Side-chain chemistry of an antibody against a Microbacterium glutaredoxin

An acidic protein surface poses an awkward problem: its carboxylates are comfortable in water, and a binder that covers them must repay the lost hydration. The site studied here, on a glutaredoxin family protein from Microbacterium, mixed such groups with nonpolar side chains across helices, loops and strands. The binder was an antibody Fv. All structures and changes in binding described here were computational predictions, not experimental observations.

Target sequence: MTTITLIGKDGCHLCDVARGVVEHVLAEMPEDAADRVEVVEKSILEDDALYAEWWEKIPVVLIDDRVHAHWRVAPERLREAVMAAAGVKGVAR

Starting Fv: VH: EVQLVESGGGLVQPGGSLRLSCAASGFRLKNNLLSWVRQAPGKGLEWVSVIDLFGSTNYADSVKGRFTISRHNSKNTLYLQMNSLRAEDTAVYYCARVGNNKDVWGQGTTVTVSS VL: DIVMTQSPSFLSASVGDRVTITCRASQGEELLFVAWYQQKPGKAPKLLIYATSKRYSGVPSRFSGSGSGTEFTLTISSLQPEDFATYYCQQYDISFHPTFGQGTKLEIK

In silico complex, binder last:
Amino acid sequence: MTTITLIGKDGCHLCDVARGVVEHVLAEMPEDAADRVEVVEKSILEDDALYAEWWEKIPVVLIDDRVHAHWRVAPERLREAVMAAAGVKGVAR
Amino acid sequence: EVQLVESGGGLVQPGGSLRLSCAASGFRLKNNLLSWVRQAPGKGLEWVSVIDLFGSTNYADSVKGRFTISRHNSKNTLYLQMNSLRAEDTAVYYCARVGNNKDVWGQGTTVTVSS
Amino acid sequence: DIVMTQSPSFLSASVGDRVTITCRASQGEELLFVAWYQQKPGKAPKLLIYATSKRYSGVPSRFSGSGSGTEFTLTISSLQPEDFATYYCQQYDISFHPTFGQGTKLEIK
Repeated sequence: MTTITLIGKDGCHLCDVARGVVEHVLAEMPEDAADRVEVVEKSILEDDALYAEWWEKIPVVLIDDRVHAHWRVAPERLREAVMAAAGVKGVAR
Repeated sequence: EVQLVESGGGLVQPGGSLRLSCAASGFRLKNNLLSWVRQAPGKGLEWVSVIDLFGSTNYADSVKGRFTISRHNSKNTLYLQMNSLRAEDTAVYYCARVGNNKDVWGQGTTVTVSS
Repeated sequence: DIVMTQSPSFLSASVGDRVTITCRASQGEELLFVAWYQQKPGKAPKLLIYATSKRYSGVPSRFSGSGSGTEFTLTISSLQPEDFATYYCQQYDISFHPTFGQGTKLEIK
């Protein structure tokens, strides 16, 4: 299982764009690869630790708890990273 | 095979309620953007509601406050709860994963709101 | 919400004709992608074009899509008898309100 975490808040335009990019990428993935992905959304307004760490950097996209991108998310780069993580993670470790 | 099957349509009086169901097979709903789309007799397609991968929901203005979309991932089933129904809600209701390379539509279920 | 307006609403053409259907979005800065559907009476819509210009699997090469900003087109390069149908554009915006145009009914002589 590969986890994509989107960190943002309500009322953030760039966060809305990043959500769209994540959803578009997952929508285009093969069914079996997409089924190996978990998506999680977190709000900096609901977690003081997230606020302290990320408030200047939202939206943040993590793949398996590692920062993939912040502010702007390139669809092609995200697709490559998620496909690699989902393919490798299904057998690795 | 990827498939969506709607059920729960029927005849209901104005002000009444119905719950539509959409059972998915061949894929998991959890990682998909899912929509309800309706078509009144002789009319065009109208988007009704969407639930995204994160569980966020949106509605057409014409149904806000009356309709609720939900997803039950363990049953792999999408729902549309329709309250305070009006004559103009009469339509075929489709469950769909729309607008991408994995496009799939159900056959539709008919809702008729009439006295 | 982004409003998609199709033109023409009705179109009559002969087999072999080149047909163009246009869809205009009320604003372009929130729009992510456009899709095109074909619907025949009594059937669910069938996807022709997604991501503005990509043909869906199994769709004949006579169908093509293009556009950017607020204006998008579906072109049928050589109309066939089986192409009589109603055609819809559909958009995604950043708010994920996947709205449809009002439709274009294509009649074949």

Numbering runs sequentially along each chain. Antibody residues are marked HC (heavy chain) or LC (light chain), and unmarked residues belong to the target. Each variant was compared with the template, the best design up to that point.

With HC Leu53Val, HC Asn101Lys and LC Ile94Leu in place, predicted binding was much stronger than for the starting design. In CDR-H3, HC Lys101 kept the hydrogen bond to the Glu28 backbone and also lay against that residue, plausibly a good setting for a positive charge. The shorter HC Val53 retained Glu23 and Leu26 but lost Val39, while LC Leu94 left Val17 and only grazed Asp16. Individual contributions could not be separated, and all three mutations entered the template.

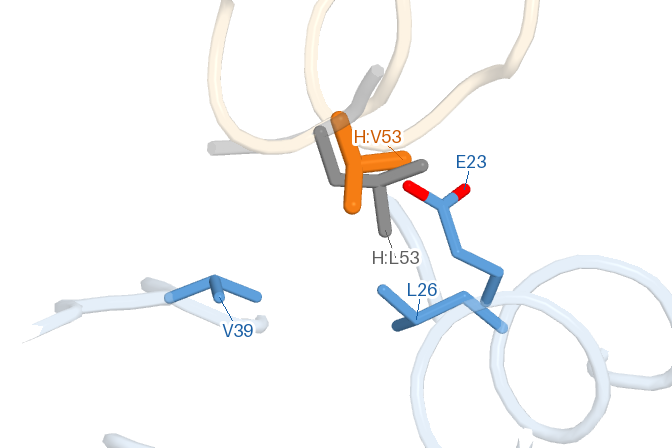
HC Leu53Val beside Glu23, Leu26 and Val39, with the old side chain gray, the new one orange and target residues blue. Here and below, any dashes link polar atoms that lie close in one sampled model; the text follows the consensus of the predictions, so the two can differ.

The predicted effect of HC Arg97His, HC Lys102Met and LC Phe33Met was much weaker binding. No reliable pose emerged. In the template, HC Arg97 and HC Lys102 both formed salt bridges with Glu31, and the lysine also hydrogen-bonded to the backbone of Leu26 and Met29. Removing these charges probably mattered more than altering LC Phe33, which had rested on His24.

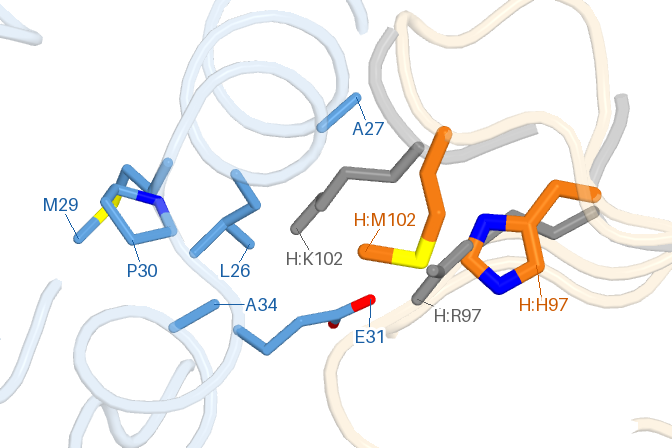
HC Lys102Met and HC Arg97His, overlaid on the template pose near Leu26, Met29 and Glu31.

Grafting HC Asp52Asn, HC Ser56Asn and LC Leu31Ile onto the template improved its modelled grip. In CDR-H2, HC Asp52 had paired with Arg19 but sat close to the like charge of Glu23. The neutral amide gave up the salt bridge and hydrogen-bonded to Glu23, suggesting that relief of repulsion was worth the trade. HC Asn56 still only brushed Arg19, and LC Ile31 made no lasting contact. This variant became the template.

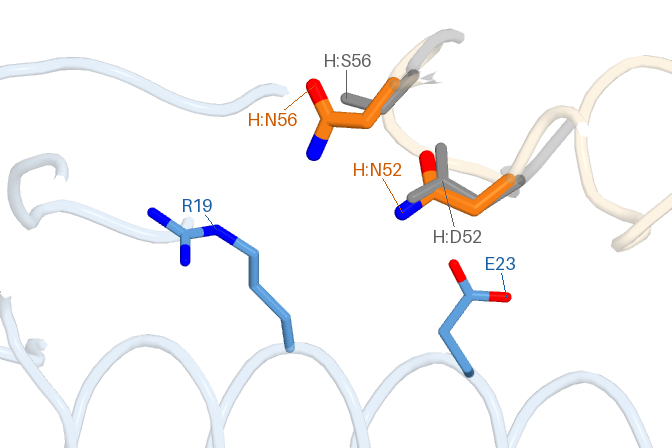
HC Asp52Asn and HC Ser56Asn beside Arg19 and Glu23.

HC Gly26Thr, HC Phe27Leu and HC Leu33Gln, all in CDR-H1, were predicted to render the binder less potent. The ring of HC Phe27 had lain against Glu31, which leucine scarcely reached; the other two positions were marginal before and after. HC Lys30 also lost its bond to the Asp35 backbone, so the loop may have shifted. The template was kept.

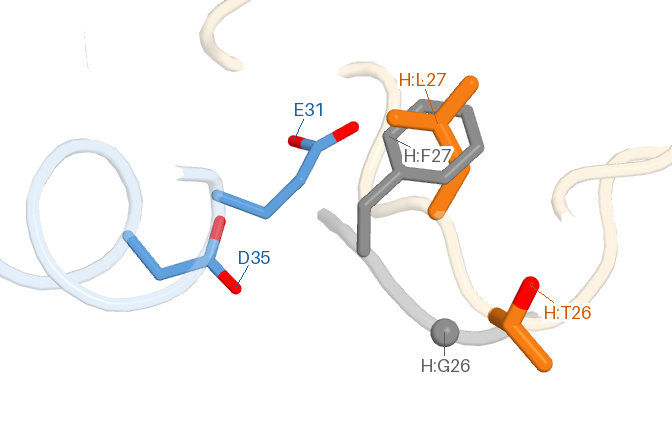
HC Phe27Leu and HC Gly26Thr near Glu31 and Asp35.

The variant with HC Lys30Asn, HC Val53Phe and LC Tyr92Phe behaved in the model as a badly compromised binder. HC Lys30 had hydrogen-bonded to the backbone of Asp35 and Val37, and asparagine seemed too short to do so. HC Phe53 touched Ala27 instead of Val39, which valine reached in this template, and LC Phe92 lost a faint contact with Glu23.

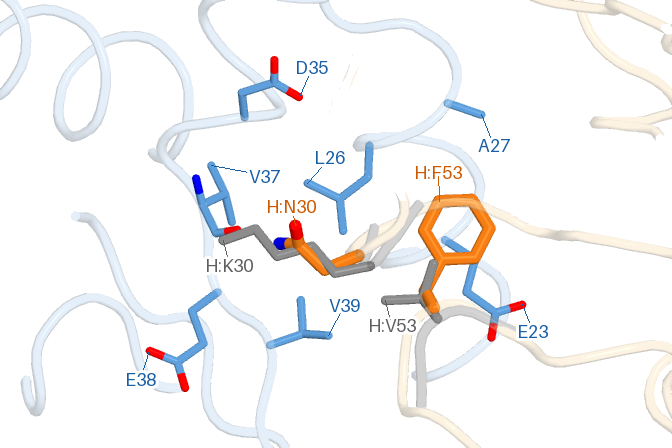
HC Val53Phe and HC Lys30Asn among Glu23, Leu26, Ala27, Asp35, Val37 and Val39.

With HC Gly26Arg, HC Phe54Tyr and LC Phe33Thr in place, computed binding was about the same as for the template, which stayed. HC Phe54 had nestled among Leu6, Arg19, Val22, Val39 and Glu41. Tyrosine kept most of this packing, exchanged Val22 for Glu23 and hydrogen-bonded to the Arg19 backbone. HC Arg26 found no partner, and the loss of LC Phe33 from His24 carried no evident cost.

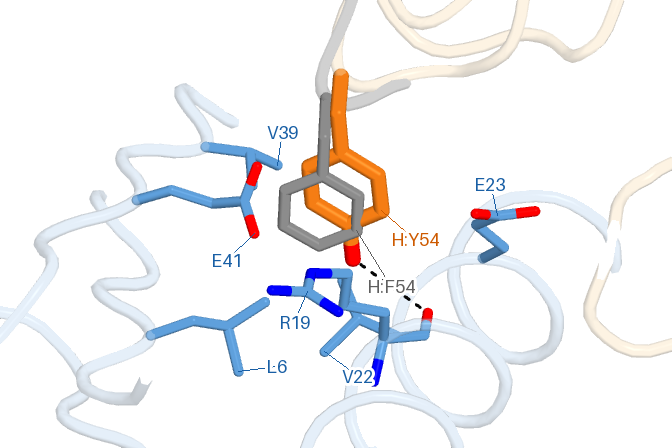
HC Phe54Tyr among Leu6, Arg19, Val22, Glu23, Val39 and Glu41.

The expected effect of HC Asn52Glu, HC Phe54Ile and LC Leu94Ile was a large loss of binding. HC Glu52 put a negative charge back beside Glu23, and HC Ile54 kept only Arg19 from the ring's broad set of neighbors. LC Ile94 lost the Val17 contact that leucine made in this template. Repulsion and poorer packing probably compounded each other.

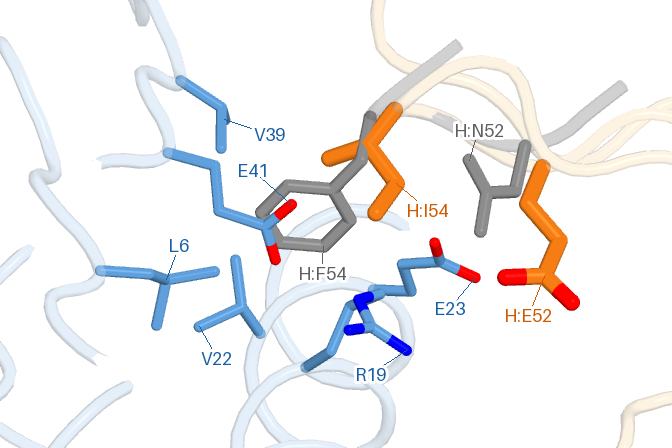
HC Phe54Ile and HC Asn52Glu near Arg19, Val22, Glu23 and Val39.

Grafting HC Phe27Trp, HC Arg28Ile and LC Phe33Gly onto the template loosened its predicted grip. Tryptophan, like leucine earlier, hardly met Glu31, suggesting that shape mattered more than bulk there. HC Ile28 still leaned on Asp35 but lacked the hydrogen bond made by the arginine's backbone, and LC Gly33 offered nothing to His24.

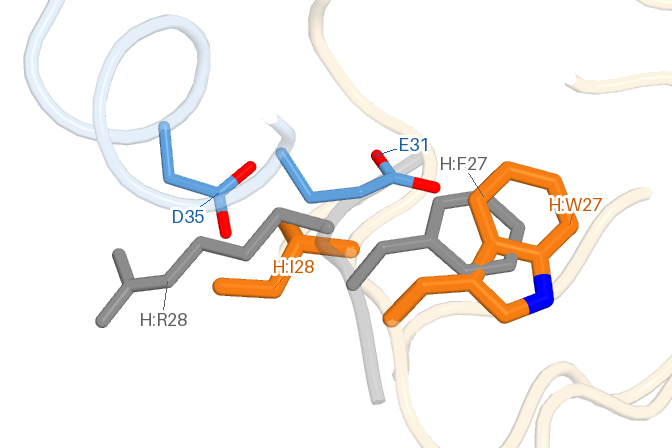
HC Arg28Ile and HC Phe27Trp beside Glu31 and Asp35.

HC Arg28Gln, HC Asn31Trp and LC Leu94Phe were expected to render the binder far less potent. The complex could not be modelled with confidence. HC Asn31 had fitted against Leu26 while bonding to the backbone of Ala34 and Val37, a close polar fit that an indole would struggle to copy. The contacts of HC Arg28 with Asp35 and LC Leu94 with Val17 were also at stake.

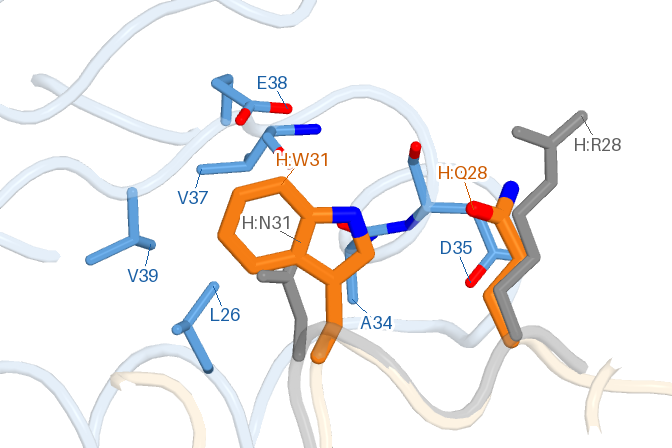
HC Asn31Trp and HC Arg28Gln, overlaid on the template pose near Leu26, Ala34, Asp35 and Val37.

The variant carrying HC Val53Ile, HC Phe54Leu and LC Leu94Ile behaved as a poorer binder in the prediction. HC Ile53 kept the valine's partners, and LC Ile94 touched Asp16 as well as Val17. HC Leu54, however, no longer reached Leu6 or Val22, which suggested that a nonpolar side chain needed a ring's breadth to cover this patch.

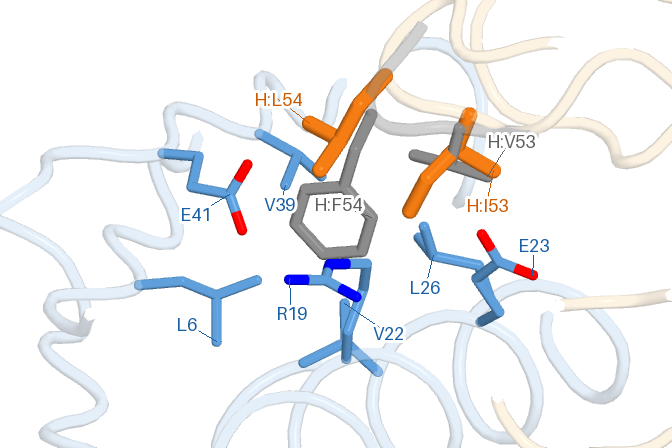
HC Phe54Leu and HC Val53Ile among Leu6, Arg19, Val22, Leu26 and Val39.

With HC Leu33Ile, HC Phe54Asn and LC Tyr92Leu in place, predicted binding was much weaker. No dependable pose was found. HC Leu33 and LC Tyr92 had only skimmed Glu23, so the likeliest cause was the small polar amide replacing the ring beside Leu6, Val22 and Val39.

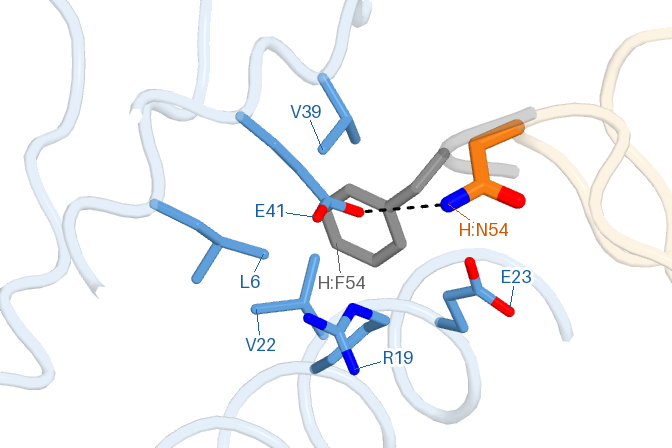
HC Phe54Asn, overlaid on the template pose near Leu6, Arg19, Val22 and Val39.

The computed effect of LC Phe33Leu, LC Tyr92Asp and LC Leu94Met was neither stronger nor weaker binding, and the template stood. LC Leu33 let go of His24, while LC Met94 moved from Val17 onto that histidine. LC Asp92 made no stable contact with Glu23, perhaps explaining why its charge was tolerated.

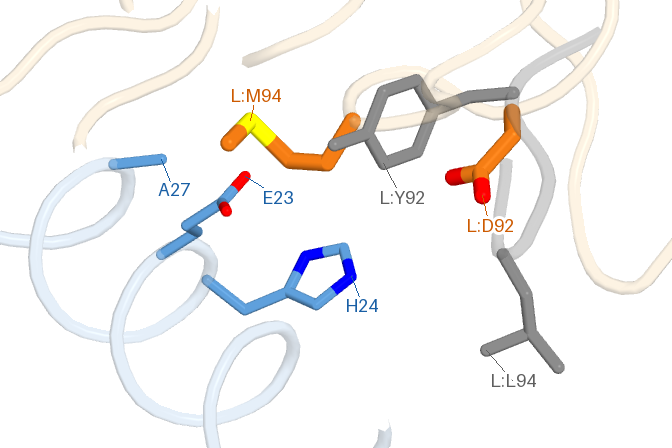
LC Leu94Met and LC Tyr92Asp near Glu23, His24 and Ala27, with the template overlaid on the variant's pose.

Grafting HC Phe54Glu, HC Asn56Glu and HC Lys102Arg onto the template greatly loosened its computed grip. The binding geometry became uncertain. Carboxylates replaced the ring near Glu41 and the amide that had brushed Arg19, presumably a poor match for an acidic, partly nonpolar surface. Whether arginine could replace HC Lys102 at Glu31 remained unresolved.

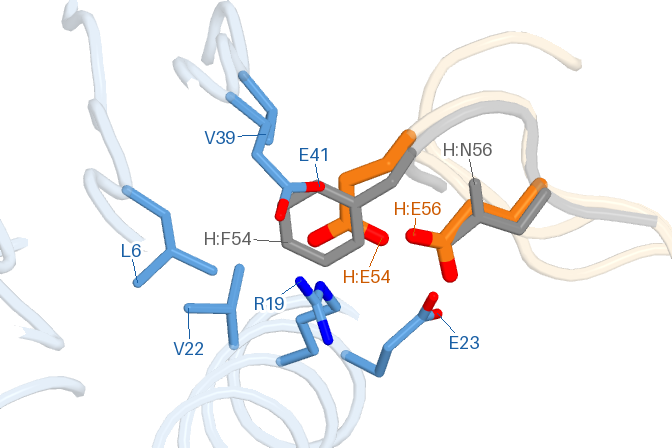
HC Phe54Glu and HC Asn56Glu, overlaid on the template pose near Arg19, Glu23, Val39 and Glu41.

HC Asn100Thr, LC His97Arg and LC Pro98Val were predicted to render the binder more potent. HC Thr100 rested on Ala27 just as asparagine had, and neither CDR-L3 position engaged the target, so their own contacts did not explain the gain. Elsewhere, HC Phe54 met Glu23, LC Leu32 met Gly20 and LC Phe96 met Arg19, possibly through a resettling of the loops. All three mutations were carried forward.

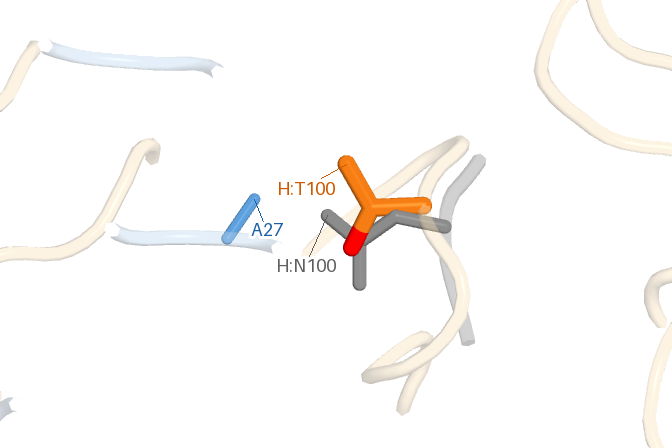
HC Asn100Thr beside Ala27.

The variant with HC Leu34Met, HC Val98Gly and LC Thr52Val behaved in the model as a severely compromised binder. It gave no trustworthy pose, although none of the original residues had held the target. Contacts offered no explanation, but glycine may have made CDR-H3 too flexible.

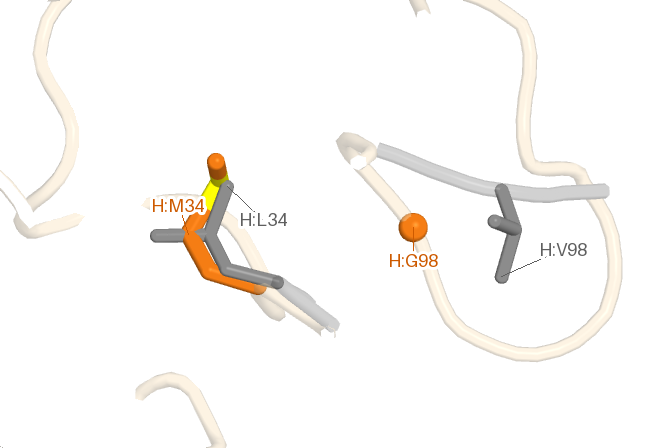
HC Val98Gly and HC Leu34Met, with no target residue close enough to be drawn.

With HC Asn56Ser, HC Lys102Gln and LC Tyr92His in place, expected binding was much weaker. HC Gln102 kept the bond to the Met29 backbone but lost Leu26, Ala27 and the Glu31 salt bridge, so a neutral donor appeared to be an incomplete substitute. LC His92 lacked the hydrogen bond to Glu23 that tyrosine made in this template, and HC Ser56 no longer grazed Arg19.

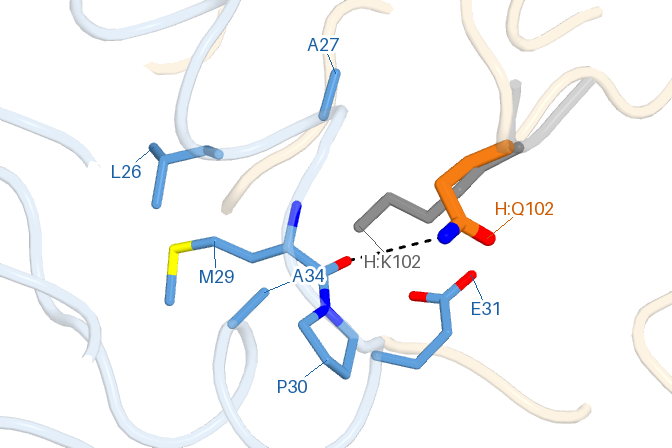
HC Lys102Gln near Leu26, Ala27, Met29 and Glu31.

The predicted effect of HC Arg28Lys, HC Lys30Ser and LC Tyr92Gln was weaker binding. HC Lys28 preserved the hold on Asp35 and added a bond to its backbone. HC Ser30, however, lost the backbone bonds to Asp35 and Val37 and the salt bridge that lysine made with Glu38 in this template, probably the main cost. LC Gln92 did not engage Glu23.

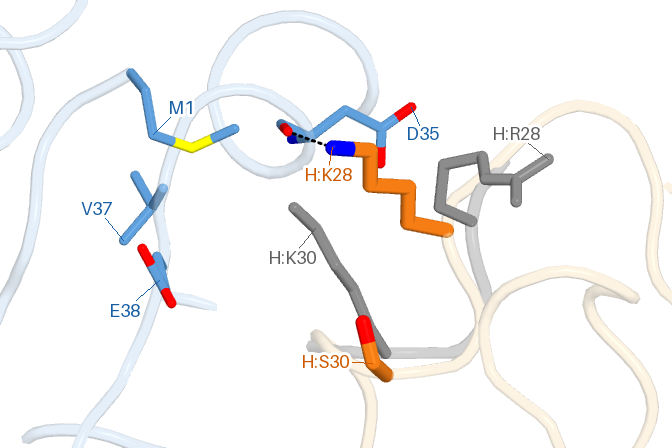
HC Arg28Lys and HC Lys30Ser near Asp35, Val37 and Glu38.

Grafting HC Asn31Ser, LC Tyr92Ser and LC Leu94Ile onto the template left its predicted grip essentially unchanged. HC Ser31 kept the bond to Ala34 while giving up Val37 and Leu26, and LC Ile94 matched leucine at Asp16 and Val17. LC Ser92 lost Glu23, though a new bond from the HC Val53 backbone to that residue may have compensated. The template was retained.

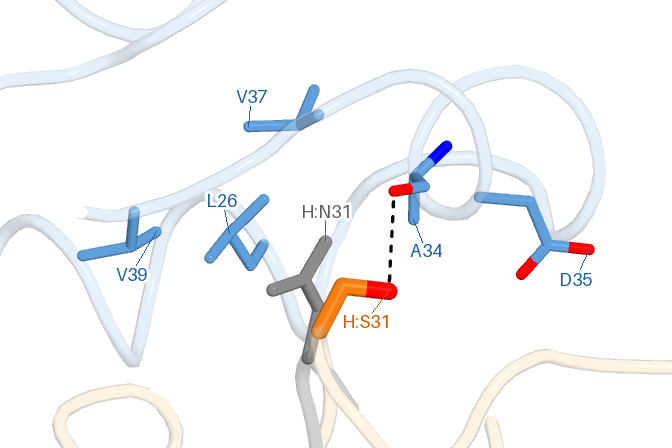
HC Asn31Ser near Leu26, Ala34 and Val37.

The best design overall combined HC Asp52Asn, HC Leu53Val, HC Ser56Asn, HC Asn100Thr and HC Asn101Lys with LC Leu31Ile, LC Ile94Leu, LC His97Arg and LC Pro98Val. It was predicted to bind much more strongly than the starting Fv, with a confidently modelled interface.

Final Fv: VH: EVQLVESGGGLVQPGGSLRLSCAASGFRLKNNLLSWVRQAPGKGLEWVSVINVFGNTNYADSVKGRFTISRHNSKNTLYLQMNSLRAEDTAVYYCARVGTKKDVWGQGTTVTVSS VL: DIVMTQSPSFLSASVGDRVTITCRASQGEEILFVAWYQQKPGKAPKLLIYATSKRYSGVPSRFSGSGSGTEFTLTISSLQPEDFATYYCQQYDLSFRVTFGQGTKLEIK

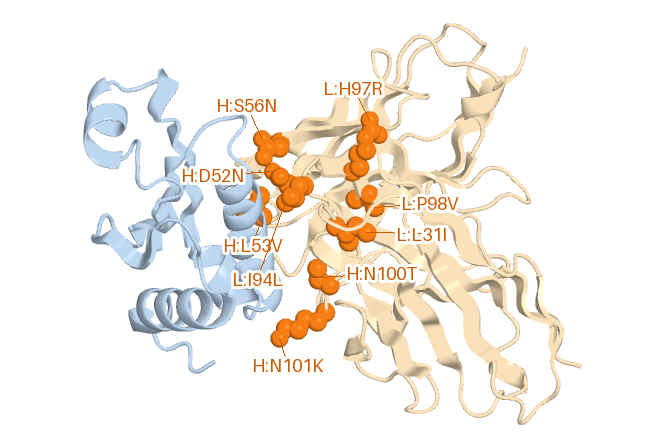
The final complex, with the target pale blue, the binder pale orange and side chains that differ from the start as orange spheres.

Although mutations were always tested in groups, the predictions consistently favored an interface carried by the heavy chain. They favored long positive side chains facing the acids: HC Arg97 and HC Lys102 at Glu31, HC Lys101 at Glu28 and HC Lys30 at Glu38, with the lysines also bonding to the target's backbone. They favored phenylalanine or tyrosine at HC 54, a compact nonpolar residue at HC 53, a neutral amide at HC 52 and a small polar residue at HC 31, supported by HC Phe27 on Glu31 and HC Arg28 on Asp35. LC 33, LC 92 and LC 94 were more forgiving. The changes to avoid, by these predictions, were a carboxylate at HC 52, loss of the ring at HC 54, shortened or neutralized lysines, bulk at HC 31 and, less certainly, glycine at HC 98.